Mutating an antibody Fv against a bacterial acylphosphatase

The target was a bacterial acylphosphatase, with this sequence: MNEHNIHRLHVHVEGMVQGVGFRYFVLRSAQKLGLTGWVRNRYDGRVEVMAEGTLTSLNRLLQELRRGPQSSEVWNVDYQFEDARGDFERFSVLSTG

The starting antibody Fv, numbered sequentially along each chain, was: VH: QVQLQESGPGLVKPSETLSLTCTVSGFSLKFFDAHWVRQAPGKGLEWLGVIDSNGTTLYNTPFTSRLTISVDTSKNQFSLKLSSVTAADTAVYYCARGDHGMLDHWGQGTLVTVSS VL: EIVLTQSPDFQSVTPKEKVTITCRASQSVSSFLHWYQQKPDQSPKLLIKHASTLESGIPSRFSGSGSGTDFTLTINSLEAEDAATYYCQQWIGGTMTFGQGTKLEIK

Predicted structure:
């Protein structure tokens, strides 16, 4: 992977998104897309995602997040693209924070 | 010198598949994104989709069921197939090199007319 | 999908005038907004990167500004060769989108 083509995407997903398999949906999507980073539930009911990879993969992840798994209902996706730091070795599910 | 050049038939019949090839030189498709953009006569630019250096594709929403973008890095070529075309698909088709979310080099474009 | 709306759609301009074109995004694109120039019968050409950085070889009379949702392209002293259609573009909201274009003609 060319390092100057890597970006970082930070996302908060609002909706009926906890307890519906959302985090594992994100994990599977990120793995398919070759992304590194993490996903976690938030205590406020949102799902938070941090991902690094190519812009194509990140934008595709963003499309997947707006759809979500079948049992979810996504109301809003708040996101920010940033320059990547290369801080992640894999994509992980983190504990609630 | 970075160059991209579109090639393919200029006339396609309705309901058939529009097929184009972009041949590139002066850079490697292993390190850059490959995009297709079209422009109907007198209209603006419409992004069709991308294949990145990892082979990941992303297509513009109206085209997800009809569009295939593929790449052959050994030939420095990438391609477009758009199935089930209608007159609304008549346009100049551009291939373009992608870098950091920008299209920094473009082919000269090729007009494809969809007509009986 | 992020919609980019340009203003004006068309402007008839006199050489040496200052020209301003705006692009408004339906949601924030931060500074990831780019501008292209398309002269008649030519391919688009990248003009400005990341809202304000000129691409190599672009004359200094072109400048860009803005962040978030509101962006401006400025041509400080219009040359006849600047008669073209200008497009803004983003690709941080899923699919890549362009503004509808702003056509500049010489009076």
């Amino acid at each position: 992977m060319n390092e100057h083509n890597i970006h970082r995407l930070h996302v908060h997903v609002e909706g009926m998104v906890q307890g519906v398999g959302f985090r594992y949906f994100v994990l599977r999507s990120a793995q398919k897309l070759g992304l590194t980073g993490w996903v976690r539930n938030r205590y406020d009911g949102r799902v938070e995602v941090m991902a690094e990879g190519t812009l194509t993969s990140l934008n595709r992840l963003l499309q997947e997040l707006r759809r979500g798994p079948q049992s979810s209902e996504v109301w809003n996706v708040d996101y920010q693209f940033e320059d990547a730091r290369g801080d992640f070795e894999r994509f992980s599910v983190l504990s609630t924070g | 010198q970075v160059q991209l050049q579109e090639s393919g038939p200029g006339l396609v019949k309705p309901s058939e598949t529009l097929s184009l090839t972009c041949t590139v030189s002066g850079f490697s498709l292993k390190f850059f994104d490959a995009h297709w953009v079209r422009q109907a006569p007198g209209k603006g630019l419409e992004w069709l989709g991308v294949i990145d250096s990892n082979g990941t594709t992303l297509y513009n929403t109206p085209f997800t069921s009809r569009l295939t973008i593929s790449v052959d890095t050994s030939k420095n070529q990438f391609s477009l197939k758009l199935s089930s075309v209608t007159a609304a698909d008549t346009a100049v088709y551009y291939c373009a090199r992608g870098d950091h979310g920008m299209l920094d080099h473009w082919g000269q474009g090729t007009l494809v007319t969809v007509s009986s | 999908e992020i919609v980019l709306t340009q203003s004006p759609d068309f402007q008839s301009v006199t050489p040496k005038e200052k020209v301003t074109i705006t692009c408004r995004a339906s949601q924030s694109v931060s500074s990831f907004l780019h501008w292209y120039q398309q002269k008649p019968d030519q391919s688009p050409k990248l003009l400005i990167k990341h809202a304000s950085t000129l691409e190599s070889g672009i004359p200094s009379r072109f400048s860009g500004s803005g962040s978030g949702t509101d962006f401006t392209l400025t041509i400080n002293s219009l040359e006849a060769e600047d008669a073209a259609t200008y497009y803004c573009q983003q690709w941080i909201g899923g699919t890549m989108t362009f503004g509808q274009g702003t056509k500049l003609e010489i009076k």

Every structure and every change in binding described here was predicted by computer, and none was measured.

The first mutant was heavy F31Y, in CDR-H1, and it seemed inconsequential for predicted binding. The phenylalanine had hydrogen bonded to target N5 through its backbone. The tyrosine did the same and also reached target N2, again through the backbone, so the added hydroxyl apparently had little to do. The starting design remained the parent, meaning the best design so far and the one from which the next mutant was made.

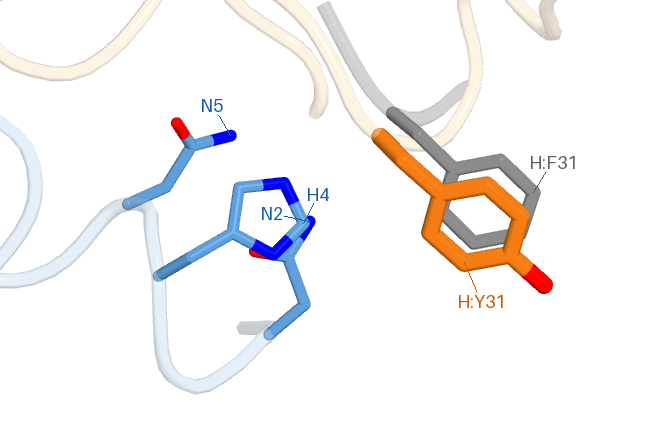
Heavy F31Y is shown near target N2, H4 and N5, with the old side chain in gray, the new one in orange and the target's residues in blue. These views use one predicted model apiece and draw its polar contacts as dashes; the text goes by what most predictions agree on, which may be fewer bonds.

Next came heavy D99S, in CDR-H3, which on this prediction made binding no different. The aspartate had only grazed target H4 and N5, and the serine grazed N5 alone. A charge so loosely engaged was probably contributing little, and the parent was kept.

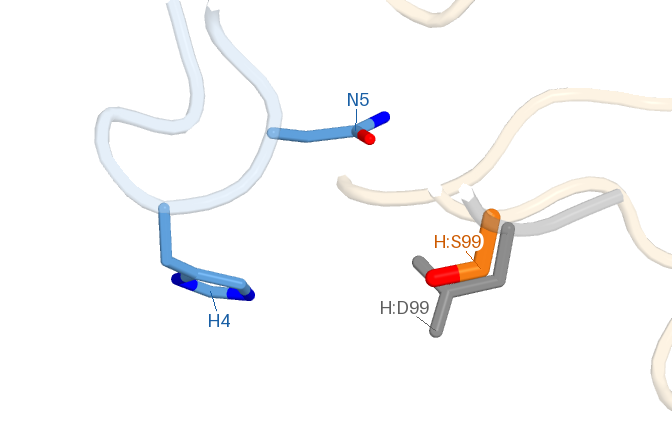
Heavy D99S is shown with target H4 and N5.

For heavy T57E, in CDR-H2, the computed estimate was that binding was unchanged. We might have expected a glutamate near target R60 to form a salt bridge, but both threonine and glutamate bonded to that arginine through the backbone, which they have in common. Heavy V50 lost its packing against target T56, and the mutation was not carried forward.

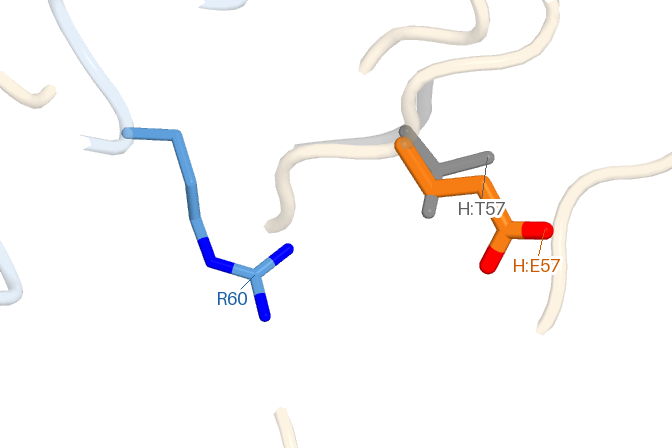
Heavy T57E is shown beside target R60.

With heavy L58D in place, one position further along, predicted binding was far weaker than for the parent. The leucine had rested against target N59. The mutant could not be placed reliably on the target, so there were no new contacts to read. A reasonable inference is that this spot needed nonpolar bulk, and that a short carboxylate, which is costly to strip of water, was a poor substitute. The leucine stayed.

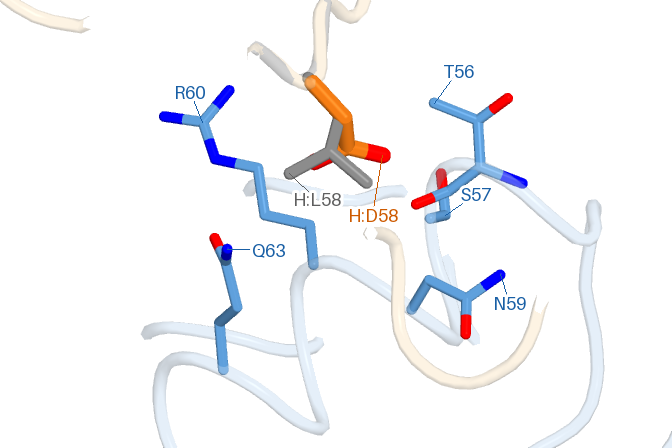
Heavy L58D is laid onto the parent's pose, with target T56, S57, N59, R60 and Q63.

On the other chain, light Q27D in CDR-L1 was predicted to perform like the parent. The glutamine had hydrogen bonded to target Y79, whereas the shorter aspartate made no lasting contact. Heavy H100 also lost its hydrogen bond and packing with target H4. That these losses cost so little suggested that they were not what held the complex together. The parent was unchanged.

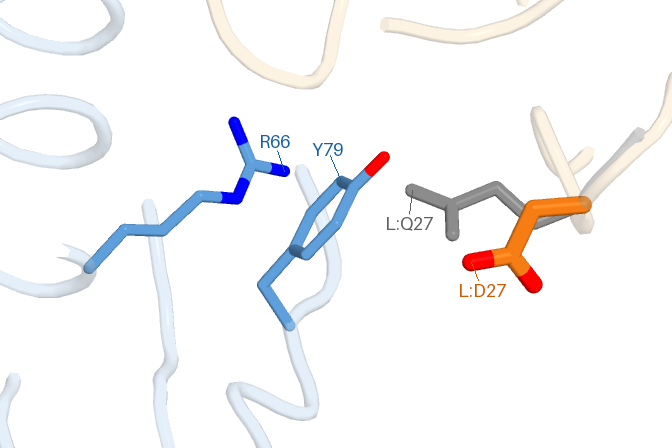
Light Q27D is shown with target R66 and Y79.

In terms of predicted binding, heavy D33R in CDR-H1 was a step backward. The aspartate had been in faint contact with target T56, and with arginine the model found no dependable arrangement of the complex. The mutation both reversed the charge and added considerable length, and either could have been the trouble. The aspartate was retained.

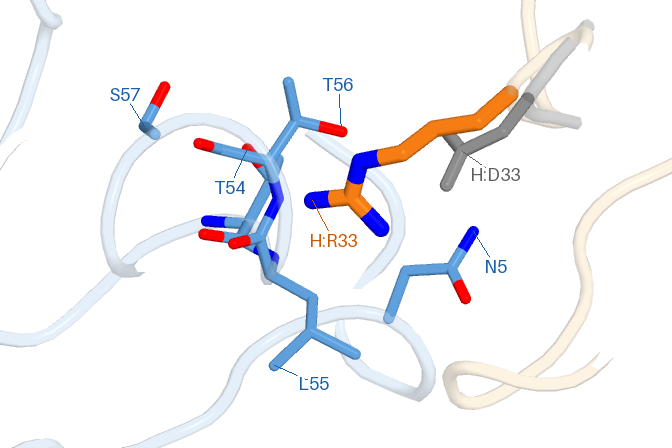
Heavy D33R is laid onto the parent's pose, with target N5, T54, L55, T56 and S57.

Light F32D, when placed in CDR-L1 of the parent, appeared strongly unfavorable to computed binding. The phenylalanine had packed against F81, on a strand of the target, and the mutant's position on the target was uncertain. Two aromatic rings can shield each other from water, while an aspartate offers a phenyl ring almost no nonpolar surface. That probably explained the loss, and the mutation was dropped.

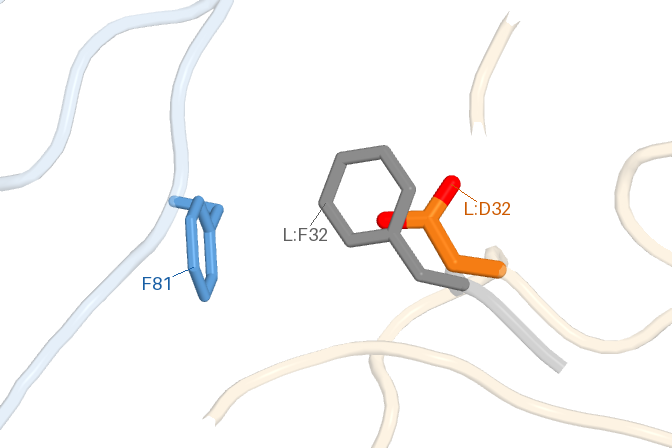
Light F32D is shown next to target F81.

Light Q27V, according to the prediction, made binding neither stronger nor weaker. The glutamine's hydrogen bond to target Y79 gave way to a glancing contact from the valine. Glutamine, aspartate and valine had now fared alike here, so that bond looked dispensable. The parent kept its glutamine.

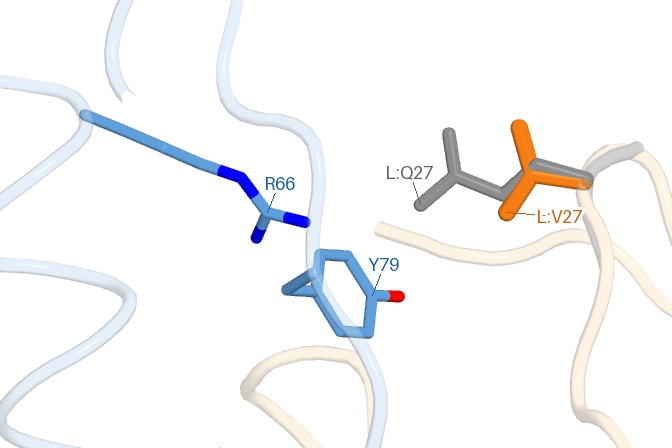
Light Q27V is shown with target R66 and Y79.

The model's guess for the neighboring mutation, light S28I, was that it left binding unchanged. Neither serine nor isoleucine made a consistent contact with the target, so the extra hydrophobic surface presumably had nothing to cover. The backbone bond from heavy F31 to target N5 disappeared without evident cost, and this mutant was also set aside.

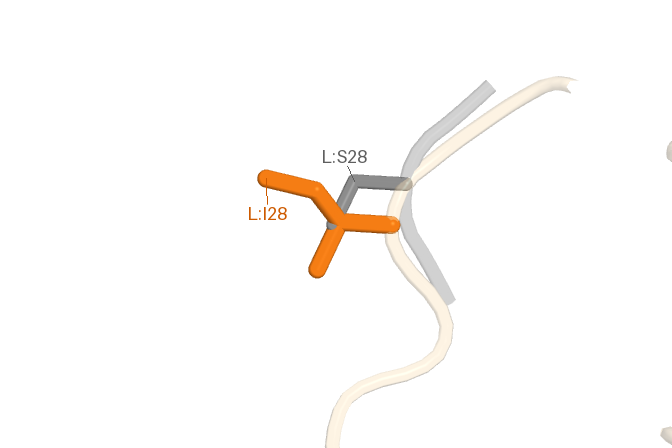
Light S28I is shown with no target residue close enough to be drawn.

With heavy D99L and heavy G101V together in CDR-H3, modelled binding was much weaker than for the parent. The aspartate had brushed target H4 and N5, and the glycine had brushed target L55, but the double mutant gave no trustworthy pose. Glycine fits tight spaces and backbone shapes that a branched valine cannot, which made heavy position 101 a suspect. Still, tolerating serine at heavy position 99 did not mean tolerating leucine, so the blame could not be assigned. Neither mutation was kept.

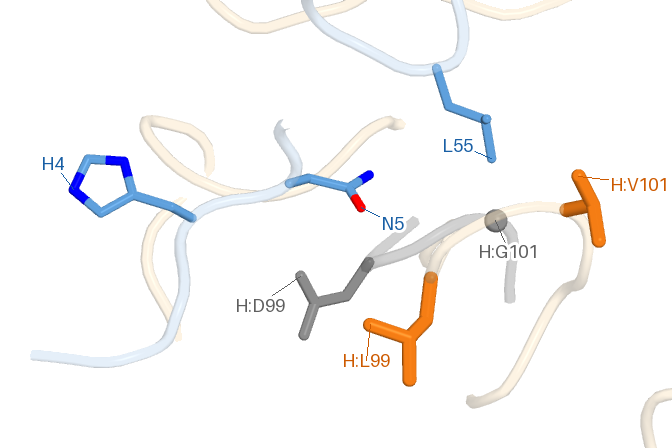
Heavy D99L and G101V are shown with target H4, N5 and L55.

The next mutant paired heavy F31Y with heavy H100M, and it was predicted to outperform the parent. In CDR-H3, the histidine had packed against target H4 and H7 and hydrogen bonded to the backbone of H4, while the methionine kept only the packing on H4. The tyrosine merely skimmed target N5, where the phenylalanine had made a backbone bond. Heavy V50 also came away from target T56, and light G93 lost its backbone bond to target R66.

These contacts did not explain the gain. Since heavy F31Y alone had been neutral, the methionine was the likelier cause, perhaps because a flexible, nonpolar side chain is easier to bury than histidine, though it was never tried alone. Both mutations went into the new parent.

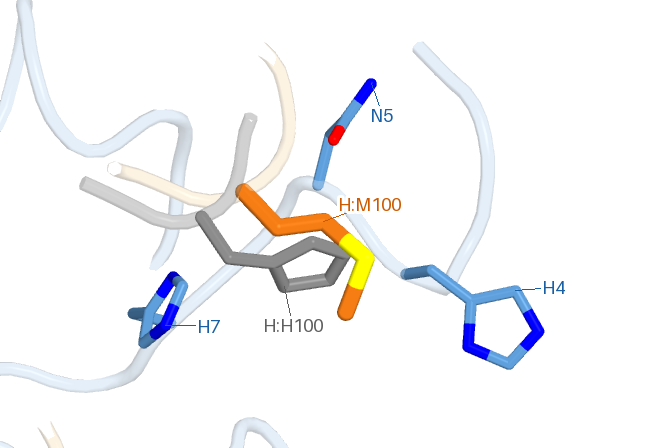
Heavy H100M is shown with target H4, N5 and H7.

For predicted binding, light S30R in CDR-L1 was a large step back from this new parent. The serine had no stable contact with the target, and the arginine mutant could not be positioned with confidence, so the contacts offered no explanation. There may simply have been no room for a long, charged side chain. The serine stayed.

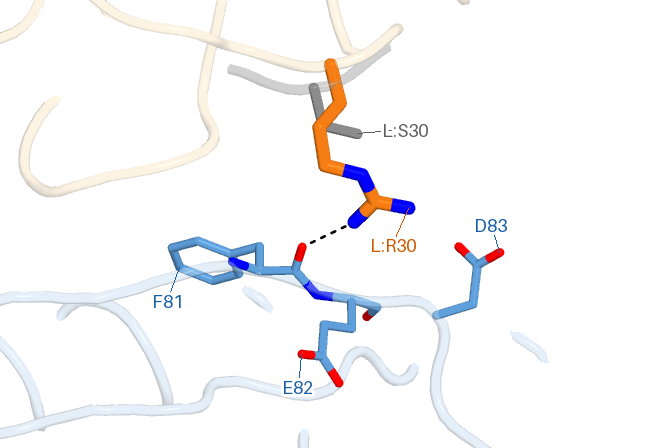
Light S30R is shown with target F81, E82 and D83.

Light I92Y, in CDR-L3, seemed favorable to predicted binding. In the parent, the isoleucine had packed only against target F81. The tyrosine lay against both target Y79 and F81, bonded to Y79 through its own backbone, and hydrogen bonded to the backbone of F81. Nearby, a backbone bond to target N59 passed from light W91 to light G93. A broad ring with a polar tip plausibly suited a strand that presented both aromatic side chains and backbone groups. This mutant became the parent.

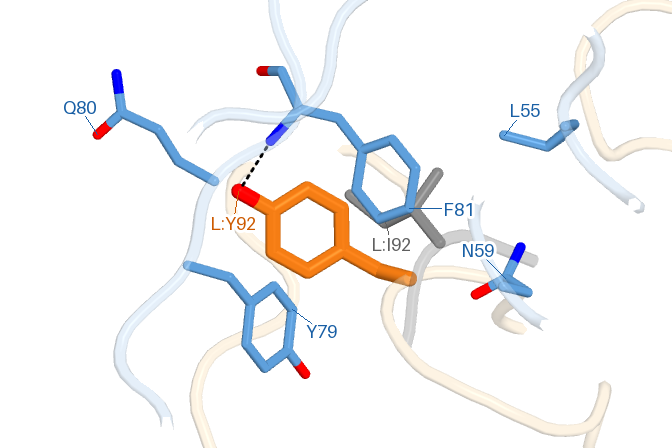
Light I92Y is shown with target L55, N59, Y79, Q80 and F81.

Heavy G101S, on this prediction, made binding weaker. Serine, like glycine, made only slight contact with target L55, so the contacts did not account for the difference. Both mutants that replaced this glycine had now lost ground, which was consistent with CDR-H3 needing its flexibility or its small size. The glycine was kept.

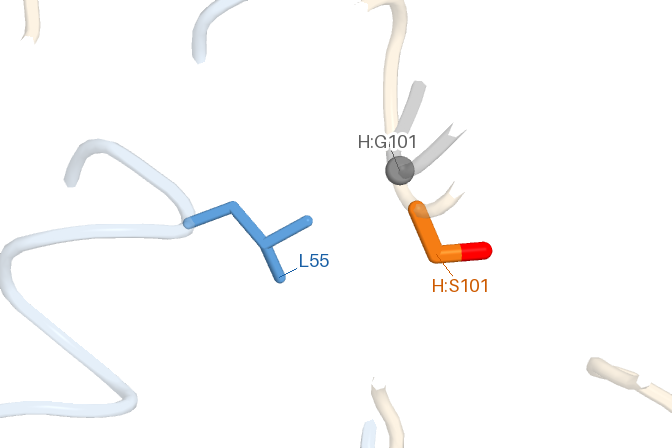
Heavy G101S is shown beside target L55.

For heavy G98D combined with light Y92S, the computed expectation was weakened binding. In CDR-H3, the glycine had made no regular contact, and the aspartate just reached target L55. The serine kept the backbone bond to target Y79 and still touched Y79 and F81, but it lost the tyrosine's bond to the F81 backbone.

Elsewhere, heavy D33 gained a hydrogen bond to target T56, and light F32 regained its packing on target F81. Heavy T56, however, parted from target T56, and light G93 lost its bond to target N59. Removing the tyrosine ring was a plausible cause of the decline, but this mutant alone could not separate the two mutations. The parent stood.

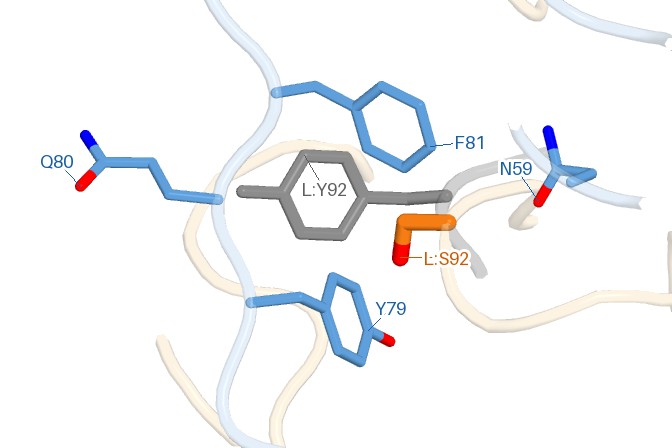
Light Y92S is shown with target N59, Y79, Q80 and F81.

With light G93S in CDR-L3, binding was predicted to be weaker than for the parent. The glycine had bonded through its backbone to target N59, whereas the serine hydrogen bonded to target Y79 and packed against Y79 and F81. New bonds also formed from heavy D33 and the heavy M100 backbone to target N5, and from heavy D52 to target S57.

Against that, light W91 lost its packing on target N59, heavy L58 lost its packing on target R60, and light Q27 lost its bond to target Y79. My reading is that the serine drew the binder away from the helix carrying target N59 and R60, and the new contacts did not make up for it. The glycine remained.

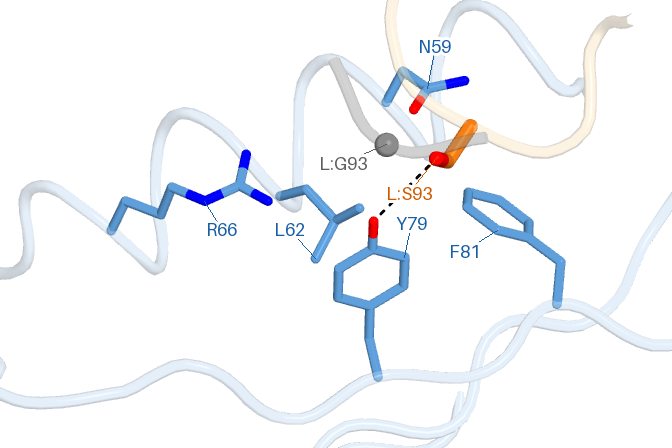
Light G93S is shown with target N59, L62, R66, Y79 and F81.

The mutant carrying light Y92T and light T95D, both in CDR-L3, underperformed the parent in the prediction. Of the tyrosine's contacts, threonine preserved only the packing on target F81. At light position 95, which had been out of steady contact, the aspartate grazed target Q63. Light S30 gained a bond to the target F81 backbone and light F32 settled against target H7 and F81, while heavy D52 lost its bond to target T54. The result again fitted a preference for the ring at light position 92, although the aspartate could have contributed. Both mutations were discarded.

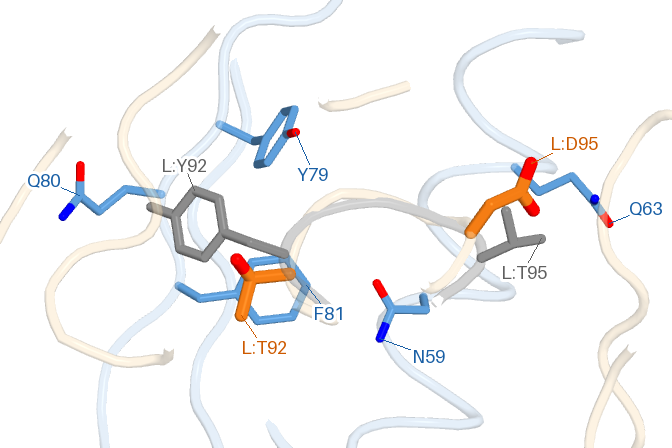
Light Y92T and T95D are shown with target N59, Q63, Y79, Q80 and F81.

In terms of predicted binding, heavy G98D on its own was an improvement over the parent. Where the glycine had made no lasting contact, the aspartate only brushed target L55. The clearer changes lay elsewhere: heavy D33 now hydrogen bonded to both the side chain and the backbone of target T56, and heavy D52 bonded to target S57. The benefit was therefore probably indirect, through the way the heavy chain loops sat against the helix.

This mutant differed from the earlier heavy G98D and light Y92S pair only in keeping the tyrosine, which pointed to the serine as the cause of that loss. Heavy G98D was carried forward.

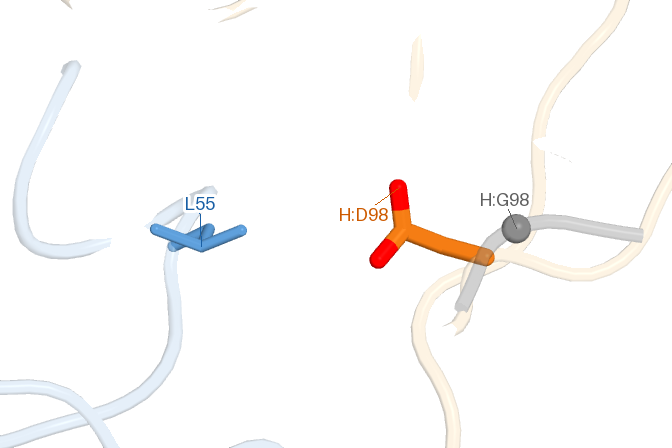
Heavy G98D is shown beside target L55.

That mutant was the best design overall. It carried heavy F31Y, G98D and H100M along with light I92Y, and it was predicted to bind far better than the starting design, with moderate confidence in the modelled interface.

Its sequence was: VH: QVQLQESGPGLVKPSETLSLTCTVSGFSLKYFDAHWVRQAPGKGLEWLGVIDSNGTTLYNTPFTSRLTISVDTSKNQFSLKLSSVTAADTAVYYCARDDMGMLDHWGQGTLVTVSS VL: EIVLTQSPDFQSVTPKEKVTITCRASQSVSSFLHWYQQKPDQSPKLLIKHASTLESGIPSRFSGSGSGTDFTLTINSLEAEDAATYYCQQWYGGTMTFGQGTKLEIK

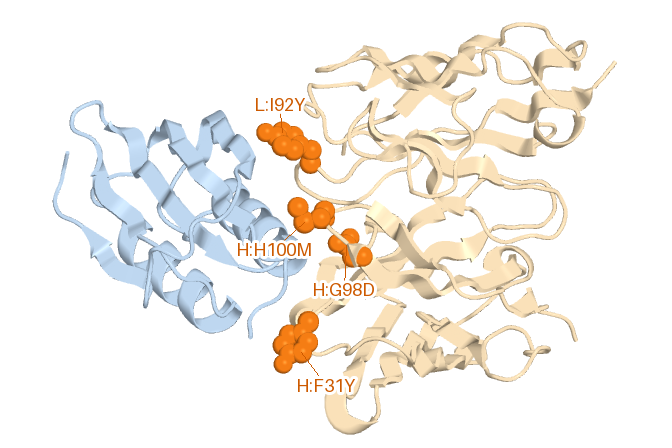
The whole final complex is shown with the target in pale blue, the binder in pale orange and the side chains that differ from the start as orange spheres.

So what did this target want from a binder? Along the strand bearing target Y79 and F81, the predictions favored aromatic side chains. Tyrosine did best among the residues tried at light position 92, and phenylalanine was much preferred to aspartate at light position 32, even though its packing came and went between models. Near target H4 and H7, they favored methionine at heavy position 100, at least alongside heavy Y31.

The target's helix took a mixture of packing and hydrogen bonds. In the final model, light W91 covered target L55, T56 and N59, heavy V50 and T56 met target T56, and heavy L58 lay against target R60. The short acidic side chains of heavy D33 and D52 bonded around target T54, T56 and S57, apparently helped by heavy D98, while the backbones of heavy T57 and light G94 held target R60 and N59 respectively. Several of these positions were never mutated, so their importance rested on the modelled contacts alone.

The predictions also favored keeping glycine at heavy position 101 and light position 93. They argued against aspartate in place of heavy L58 or light F32, against arginine at heavy position 33 or light position 30, and against trading light Y92 for a small polar residue.